# Interface edits in a minibinder against the copper-sensing repressor CsoR

The binder covers a largely helical surface near the C-terminus of CsoR, a copper-sensing transcriptional repressor from Cyanobacteriota. Leucines, isoleucines and alanines line this surface, with charged residues around them.

Target sequence: MNGSNRLGKESLPISQQAEHSQHHDTEHEHTDHTHGTGEPAHPHVHSEESLRRIANRLSRIEGHVRGIKTMVQQNSPCPDVLLQIAAVRGALDKVARIVLDEHLTECIARAAHEGNIDVEIKELKAALDRFLP

Starting binder, 64 residues in three helices: MTLEEKLKIAAEKIYDFFAKFFEENPEKLEQIKRVNGQDLSPKEMGKRLAEGALQEFLKEEAAQ

A model of the two together, with the target as the first chain:
Amino acid sequence: MNGSNRLGKESLPISQQAEHSQHHDTEHEHTDHTHGTGEPAHPHVHSEESLRRIANRLSRIEGHVRGIKTMVQQNSPCPDVLLQIAAVRGALDKVARIVLDEHLTECIARAAHEGNIDVEIKELKAALDRFLP
Amino acid sequence: MTLEEKLKIAAEKIYDFFAKFFEENPEKLEQIKRVNGQDLSPKEMGKRLAEGALQEFLKEEAAQ
């Protein structure tokens, strides 16, 4: 028998997802603005480093979620999928905590200049009502 | 007022806010607890958040 088969490849849809758009900000042009002193301000070094760290964690989570999608499409056992979902939730919780910690550090920095944190607290309450429904 | 005094007031207000927020919203505290795997009271979580932010700010100030 002639085992040559040519299953028309049209039986397979192609992956045409131009997954793009994950990073397209003109980025950095409004953080280049010095604070009027023009000194060698590295006042944003930690903030930029923290943003990069947050984005890297989110990129890993994005890949993790994509892996879960593949598991579901391949009919992986429910317990395996649930375990991965729980891991993603844990990773997201860590990111949220980092974002919150960064915001609180900024609130303290602002209070150091003005001595009034009440506005920051009000804004924080509004954000928490959305984050922790 | 000195910088130290301003920072203490800010940290204290952050602590008071979170302690009260989690006391009033125990289900939301449960969401945060999963990150650490530890059982923290509302006041303990509030202290951790406020002290962490203050220490991070002071570390950044000392690094310049």
């Amino acid at each position: 028998m002639n085992g040559s088969n040519r299953l028309g490849k049209e039986s397979l849809p192609i992956s045409q997802q131009a997954e793009h758009s994950q990073h397209h900000d003109t980025e950095h042009e409004h953080t280049d603005h010095t604070h009027g002193t023009g000194e060698p301000a590295h006042p944003h070094v930690h903030s930029e480093e923290s943003l990069r760290r947050i984005a890297n964690r989110l990129s890993r989570i994005e890949g993790h979620v994509r892996g879960i999608k593949t598991m579901v499409q391949q009919n992986s056992p429910c317990p395996d999928v649930l375990l991965q979902i729980a891991a993603v939730r844990g990773a997201l919780d860590k990111v949220a905590r980092i974002v919150l910690d960064e915001h609180l550090t900024e609130c303290i920095a602002r209070a150091a200049h003005e001595g009034n944190i009440d506005v920051e607290i009000k804004e924080l309450k509004a954000a928490l009502d959305r984050f922790l429904p | 007022m000195t910088l130290e005094e301003k920072l203490k007031i800010a940290a204290e207000k952050i602590y008071d806010f979170f302690a009260k927020f989690f006391e009033e919203n125990p289900e939301k505290l449960e969401q945060i607890k999963r990150v650490n795997g530890q059982d923290l009271s509302p006041k303990e979580m509030g202290k951790r958040l406020a002290e962490g932010a203050l220490q991070e700010f002071l570390k950044e100030e000392a690094a310049q």

All structures and effects on binding described here are computed, not measured. Each mutant is compared with its parent, the best design up to that point. Edited positions belong to the binder, and the residues they contact belong to CsoR.

## A10→F/F21→Y/K28→F

In helix 1, A10 grazes target I108, A111 and I117, and F21 rests on L128. In helix 2, K28 lies against L132 and hydrogen-bonds to its backbone. The mutant is predicted to destabilize the complex greatly, and the binder cannot be placed reliably. Crowding at position 10, an added hydroxyl at 21 or loss of the hydrogen bond could each contribute.

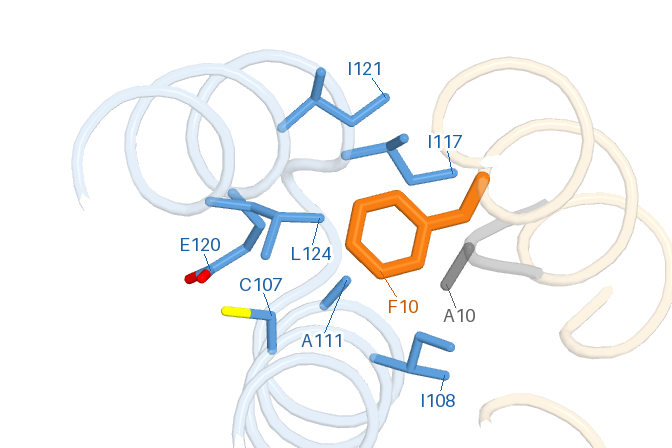
A10→F near target I108, A111 and I117, with the old side chain gray, the new one orange and target residues blue. Each close-up shows one of several predicted models, with close polar atoms joined by dashes; some don't hold up in repeat predictions, and the text doesn't count them.

## E60→R

E60, in helix 3, lies against target H46. Arginine comes out ahead in the prediction, and this mutant becomes the parent. R60 forms a salt bridge with E102, hydrogen-bonds to S50 and contacts T105, while binder V35 picks up K94. A long, positive side chain probably suits the neighborhood of E102 better than another acid does.

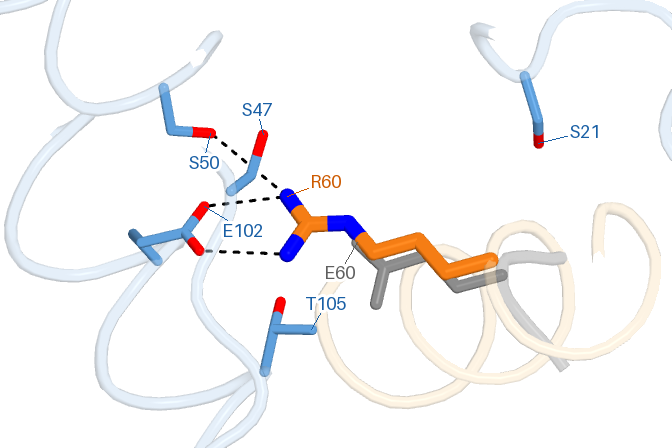
E60→R with target S50, E102 and T105, the old binder overlaid on the new pose.

## K6→E/F21→Y/E51→F

K6 in helix 1 brushes target A111, A112 and H113, F21 sits on L128, and E51 in helix 3 has no consistent partner. The result is a large predicted loss, with no dependable binding geometry. F21→Y has now appeared in two poor mutants, which makes it suspect, although neither isolates it.

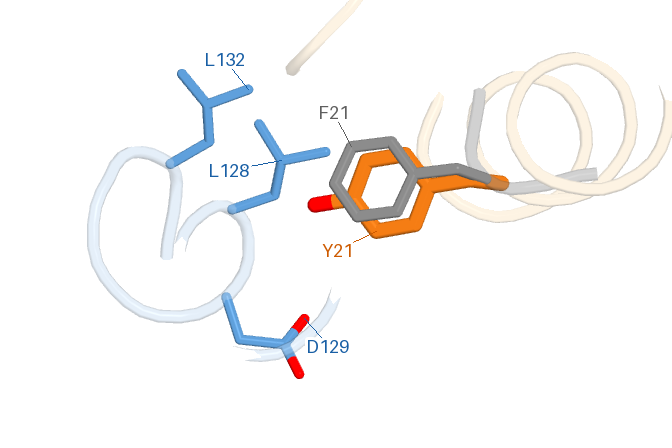
F21→Y overlaid on the parent's pose, beside target L128, D129 and L132.

## F21→K

Here the ring that meets target L128 is replaced on its own. The calculation strongly disfavors lysine and yields no trustworthy pose. Position 21 appears to need a nonpolar side chain, since a charged amine is a poor partner for leucine.

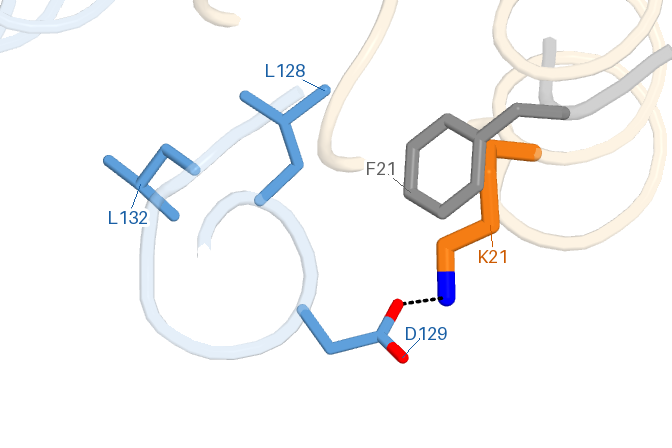
F21→K beside target L128, D129 and L132.

## K28→W/V35→N/E51→L

K28 hydrogen-bonds to the backbone of target L132, V35 in helix 2 contacts D93 and K94, and E51 makes no lasting contact. This mutant comes out far behind in the prediction, its placement uncertain. Tryptophan may fail to reproduce lysine's hydrogen bond, and asparagine may pack less well than valine, but the effects cannot be separated.

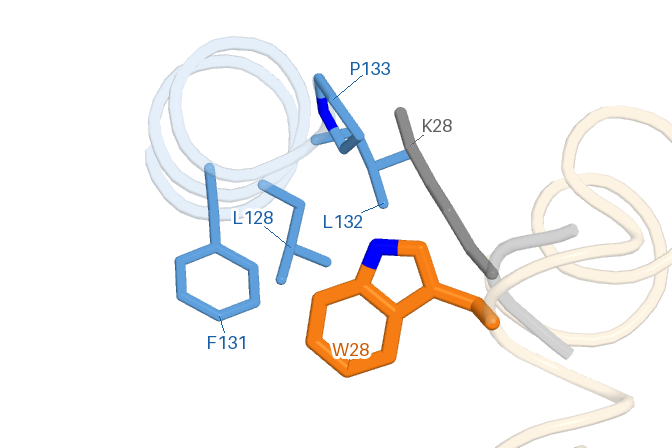
K28→W near target L128, F131, L132 and P133.

## L7→G

L7, in helix 1, leans on target A112. Removing its side chain is predicted to stabilize the complex, and the edit joins E60→R in the parent. G7 only skims I108 and A112, but binder L3 now reaches H113 and binder A10 settles against I108. Although glycine usually costs helix stability, the smaller residue may let this helix seat closer to the target.

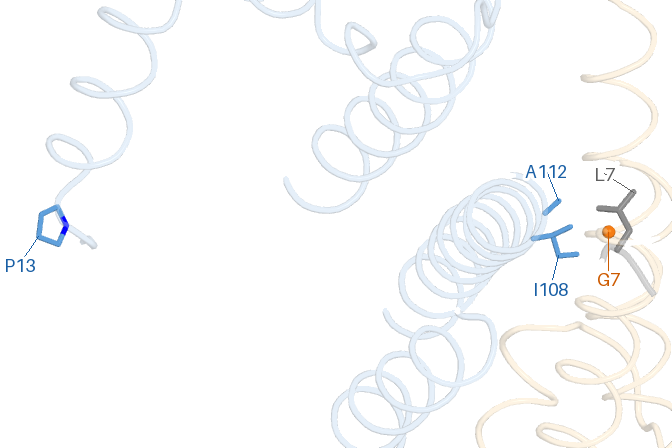
L7→G with target P13, I108 and A112.

## Q64→R

Q64, the binder's last residue, makes glancing contact with target H42. The prediction is essentially unchanged, and the parent stays. R64 finds no regular partner, consistent with a terminus that contributes little.

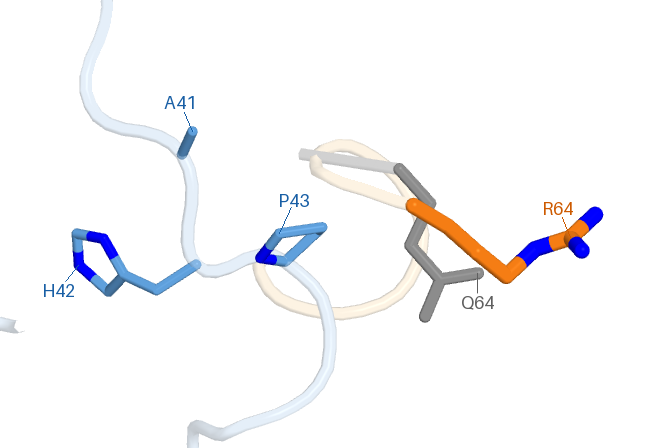
Q64→R near target A41, H42 and P43.

## L3→Q

L3, at the start of helix 1, contacts target A112 and H113. Glutamine is neither favored nor disfavored by the calculation and is not kept. Q3 retains H113, and binder R60 gains a hydrogen bond to H46. This edge position seems to tolerate a polar residue.

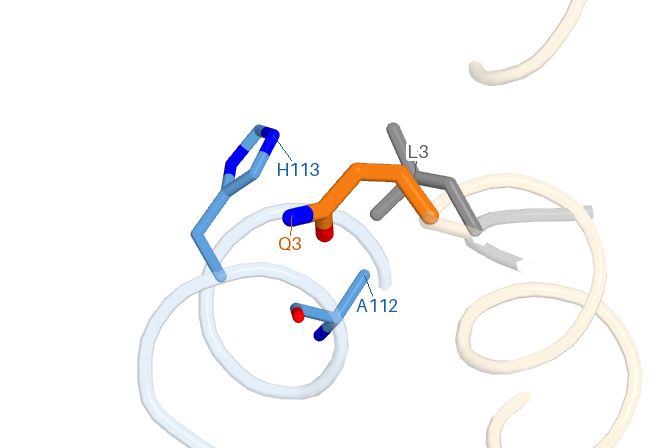
L3→Q beside target A112 and H113.

## R60→I

R60 pairs with target E102 and lies along T105. Isoleucine brings a large predicted loss, leaving no reliable pose. A short, branched, uncharged side chain cannot form the salt bridge, which likely accounts for part of the loss.

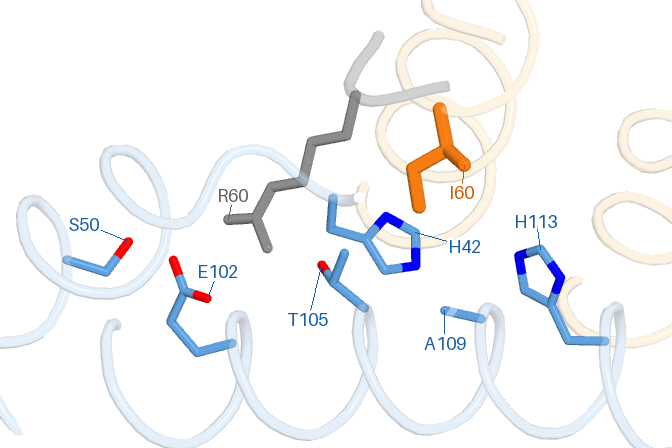
R60→I overlaid on the parent's pose, with target S50, E102 and T105.

## F17→Y/F18→D/K28→T

In helix 1, F17 covers target I121, L124, K125 and L128, and F18 covers L104, L124 and L128. K28 bonds to the L132 backbone and, in this parent, forms a salt bridge with D129. The combination is strongly disfavored by the calculation. Y17 loses L128, D18 only grazes the three leucines, T28 touches L132 without either polar bond, and binder I14 loses I117. Placing a carboxylate among leucines is a plausible cause, though it is not tested alone.

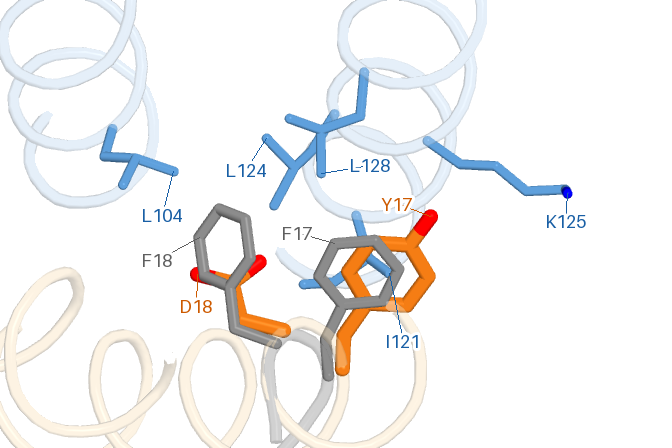
F17→Y/F18→D against target L104, I121, L124, K125 and L128.

## A53→L/F57→H/R60→K

Along helix 3, A53 meets target L104, F57 spans I108, A109 and A112, and R60 engages E102 and T105. The prediction puts this mutant far behind and cannot settle its position. Lysine preserves the charge, but its shorter reach, the extra bulk at 53 or the more polar ring at 57 could each disturb the fit.

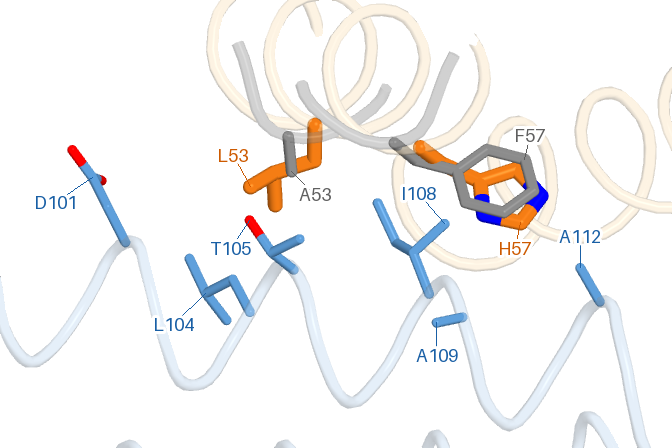
A53→L/F57→H near target L104, I108, A109 and A112.

## K6→T/F17→W/L54→F

K6 contacts target A112, F17 lies across I121, L124, K125 and L128, and L54 in helix 3 brushes I108. Mutant and parent come out about level in the prediction, so the parent is retained. T6 hydrogen-bonds to the A112 backbone, W17 keeps the same partners, and F54 rests on I108. That isoleucine also gains binder A11 while losing binder A10. The site apparently has room for a larger ring at 17, but the new contacts bring no net benefit.

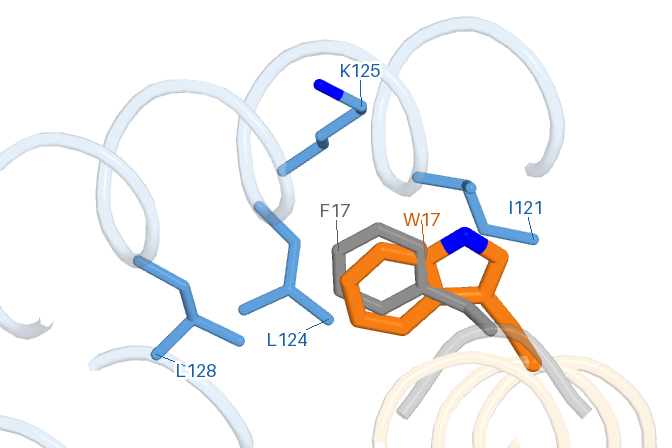
F17→W against target I121, L124, K125 and L128.

## R48→L

R48, in helix 3, sits close to the likewise positive target R97. Leucine makes no appreciable predicted difference and is not carried forward. L48 has only marginal contact with R97, and the repulsion it removes may have been weak already.

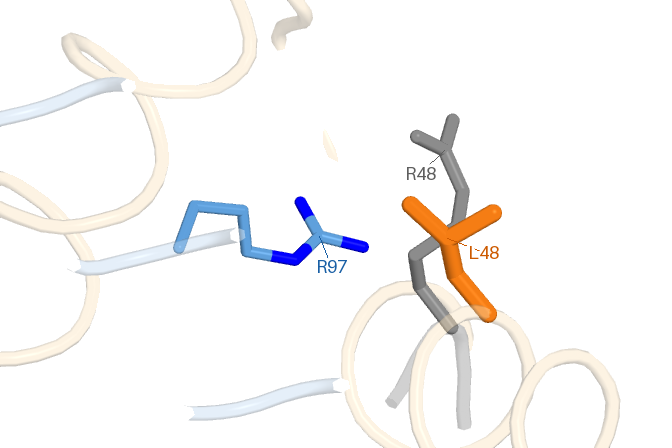
R48→L beside target R97.

## A10→P/A53→E/R60→F

A10 nestles against target I108 and I117, A53 against L104, and R60 against T105 while pairing with E102. These edits are predicted to destabilize the complex severely, and no credible pose emerges. Each is a possible cause: proline disrupts helices, glutamate brings charge to a leucine contact, and phenylalanine cannot form a salt bridge.

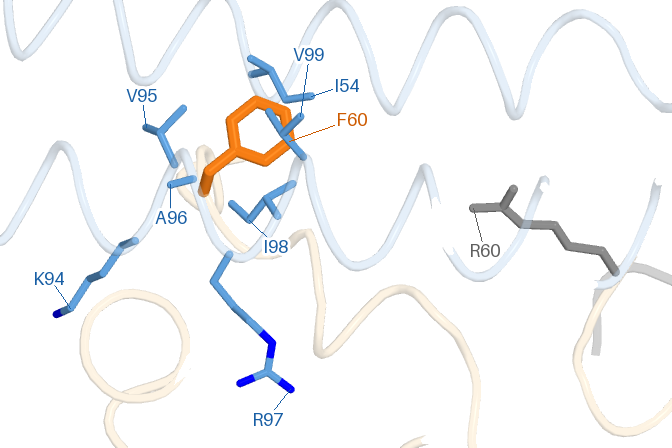
R60→F overlaid on the parent's pose, with target I54 and K94 through V99.

## E27→H/N36→V/L54→F

In helix 2, E27 has no consistent partner and N36 hydrogen-bonds to target R97, while L54 in helix 3 skims I108. Together the edits give a predicted gain, and all three enter the parent. H27 lightly touches P133, V36 lies against R97, and F54 still only skims I108. Elsewhere, binder A11, F21 and F22 gain target I108, K125 and L132, respectively, while binder L49 loses R97 and L104. The benefit may come from a small reseating of the binder, and no single edit can be credited.

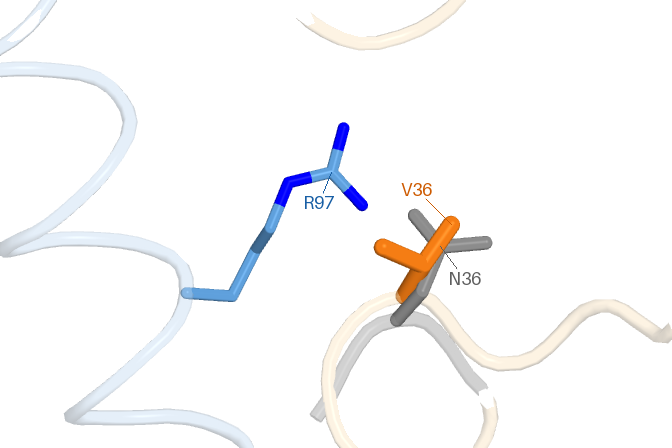
N36→V beside target R97.

## A53→L/R60→Y/E61→P

A53 contacts target L104, R60 meets H46 and T105 and pairs with E102, and E61, late in helix 3, grazes H113. The mutant comes out behind in the prediction and is dropped. L53 adds I108, Y60 shifts to P43 and H44, and P61 has no lasting contact. Binder A11, I14 and L49 lose target I108, I117 and L100, respectively. The missing salt bridge, added bulk and a helical proline may all contribute.

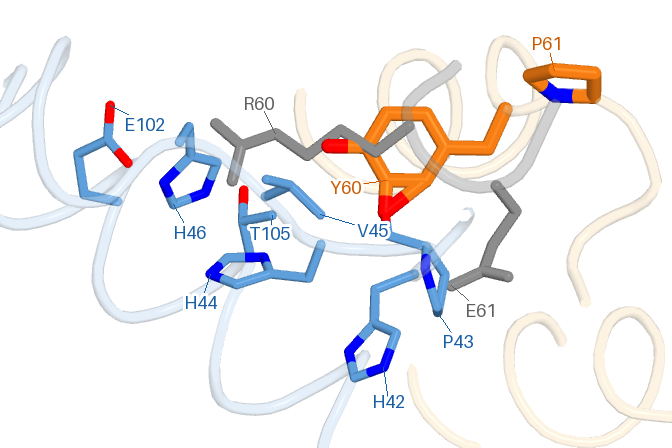
R60→Y/E61→P with target P43, H44, H46, E102 and T105.

## The final design and what CsoR wants from a binder

The best design carries L7→G/E27→H/N36→V/L54→F/E60→R. It comes out far ahead of the start in the prediction, with a confidently modelled interface.

Final sequence: MTLEEKGKIAAEKIYDFFAKFFEENPHKLEQIKRVVGQDLSPKEMGKRLAEGAFQEFLKREAAQ

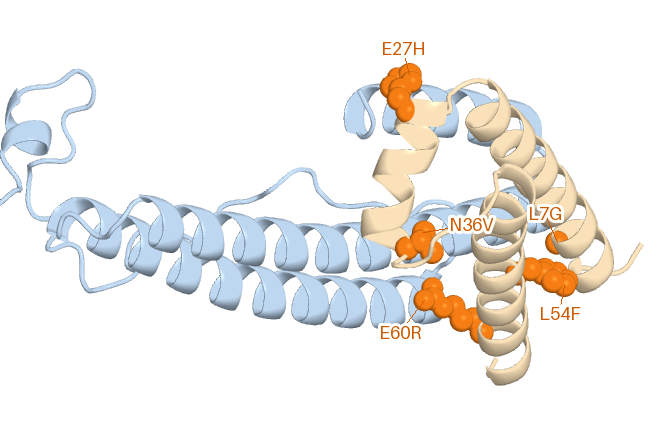
The final complex, with the target pale blue, the binder pale orange and side chains that differ from the start as orange spheres.

The predictions favor a nonpolar face over the target's hydrophobic stretch. Binder F17, F18 and F21 cover the region around target L124 and L128, binder I14 meets I108 and I117, and binder F57 spans I108, A109 and A112. Glycine is preferred to leucine at position 7. Small residues also seem suitable at 10 and 53, though that evidence comes only from combined edits.

Around this core, the favored design pairs binder R60 with target E102, binder R34 with D93, and binder K28 with D129 and the L132 backbone. Of these, only R60 is supported by single edits. Binder H27, V36 and F54 are favored as a set, while the edits tried at 3, 48 and 64 matter little.

The predictions argue most directly against lysine at 21 and against giving up arginine at 60. Less directly, they disfavor charge at 18 or 53, replacing K28, and proline within the contacting helices.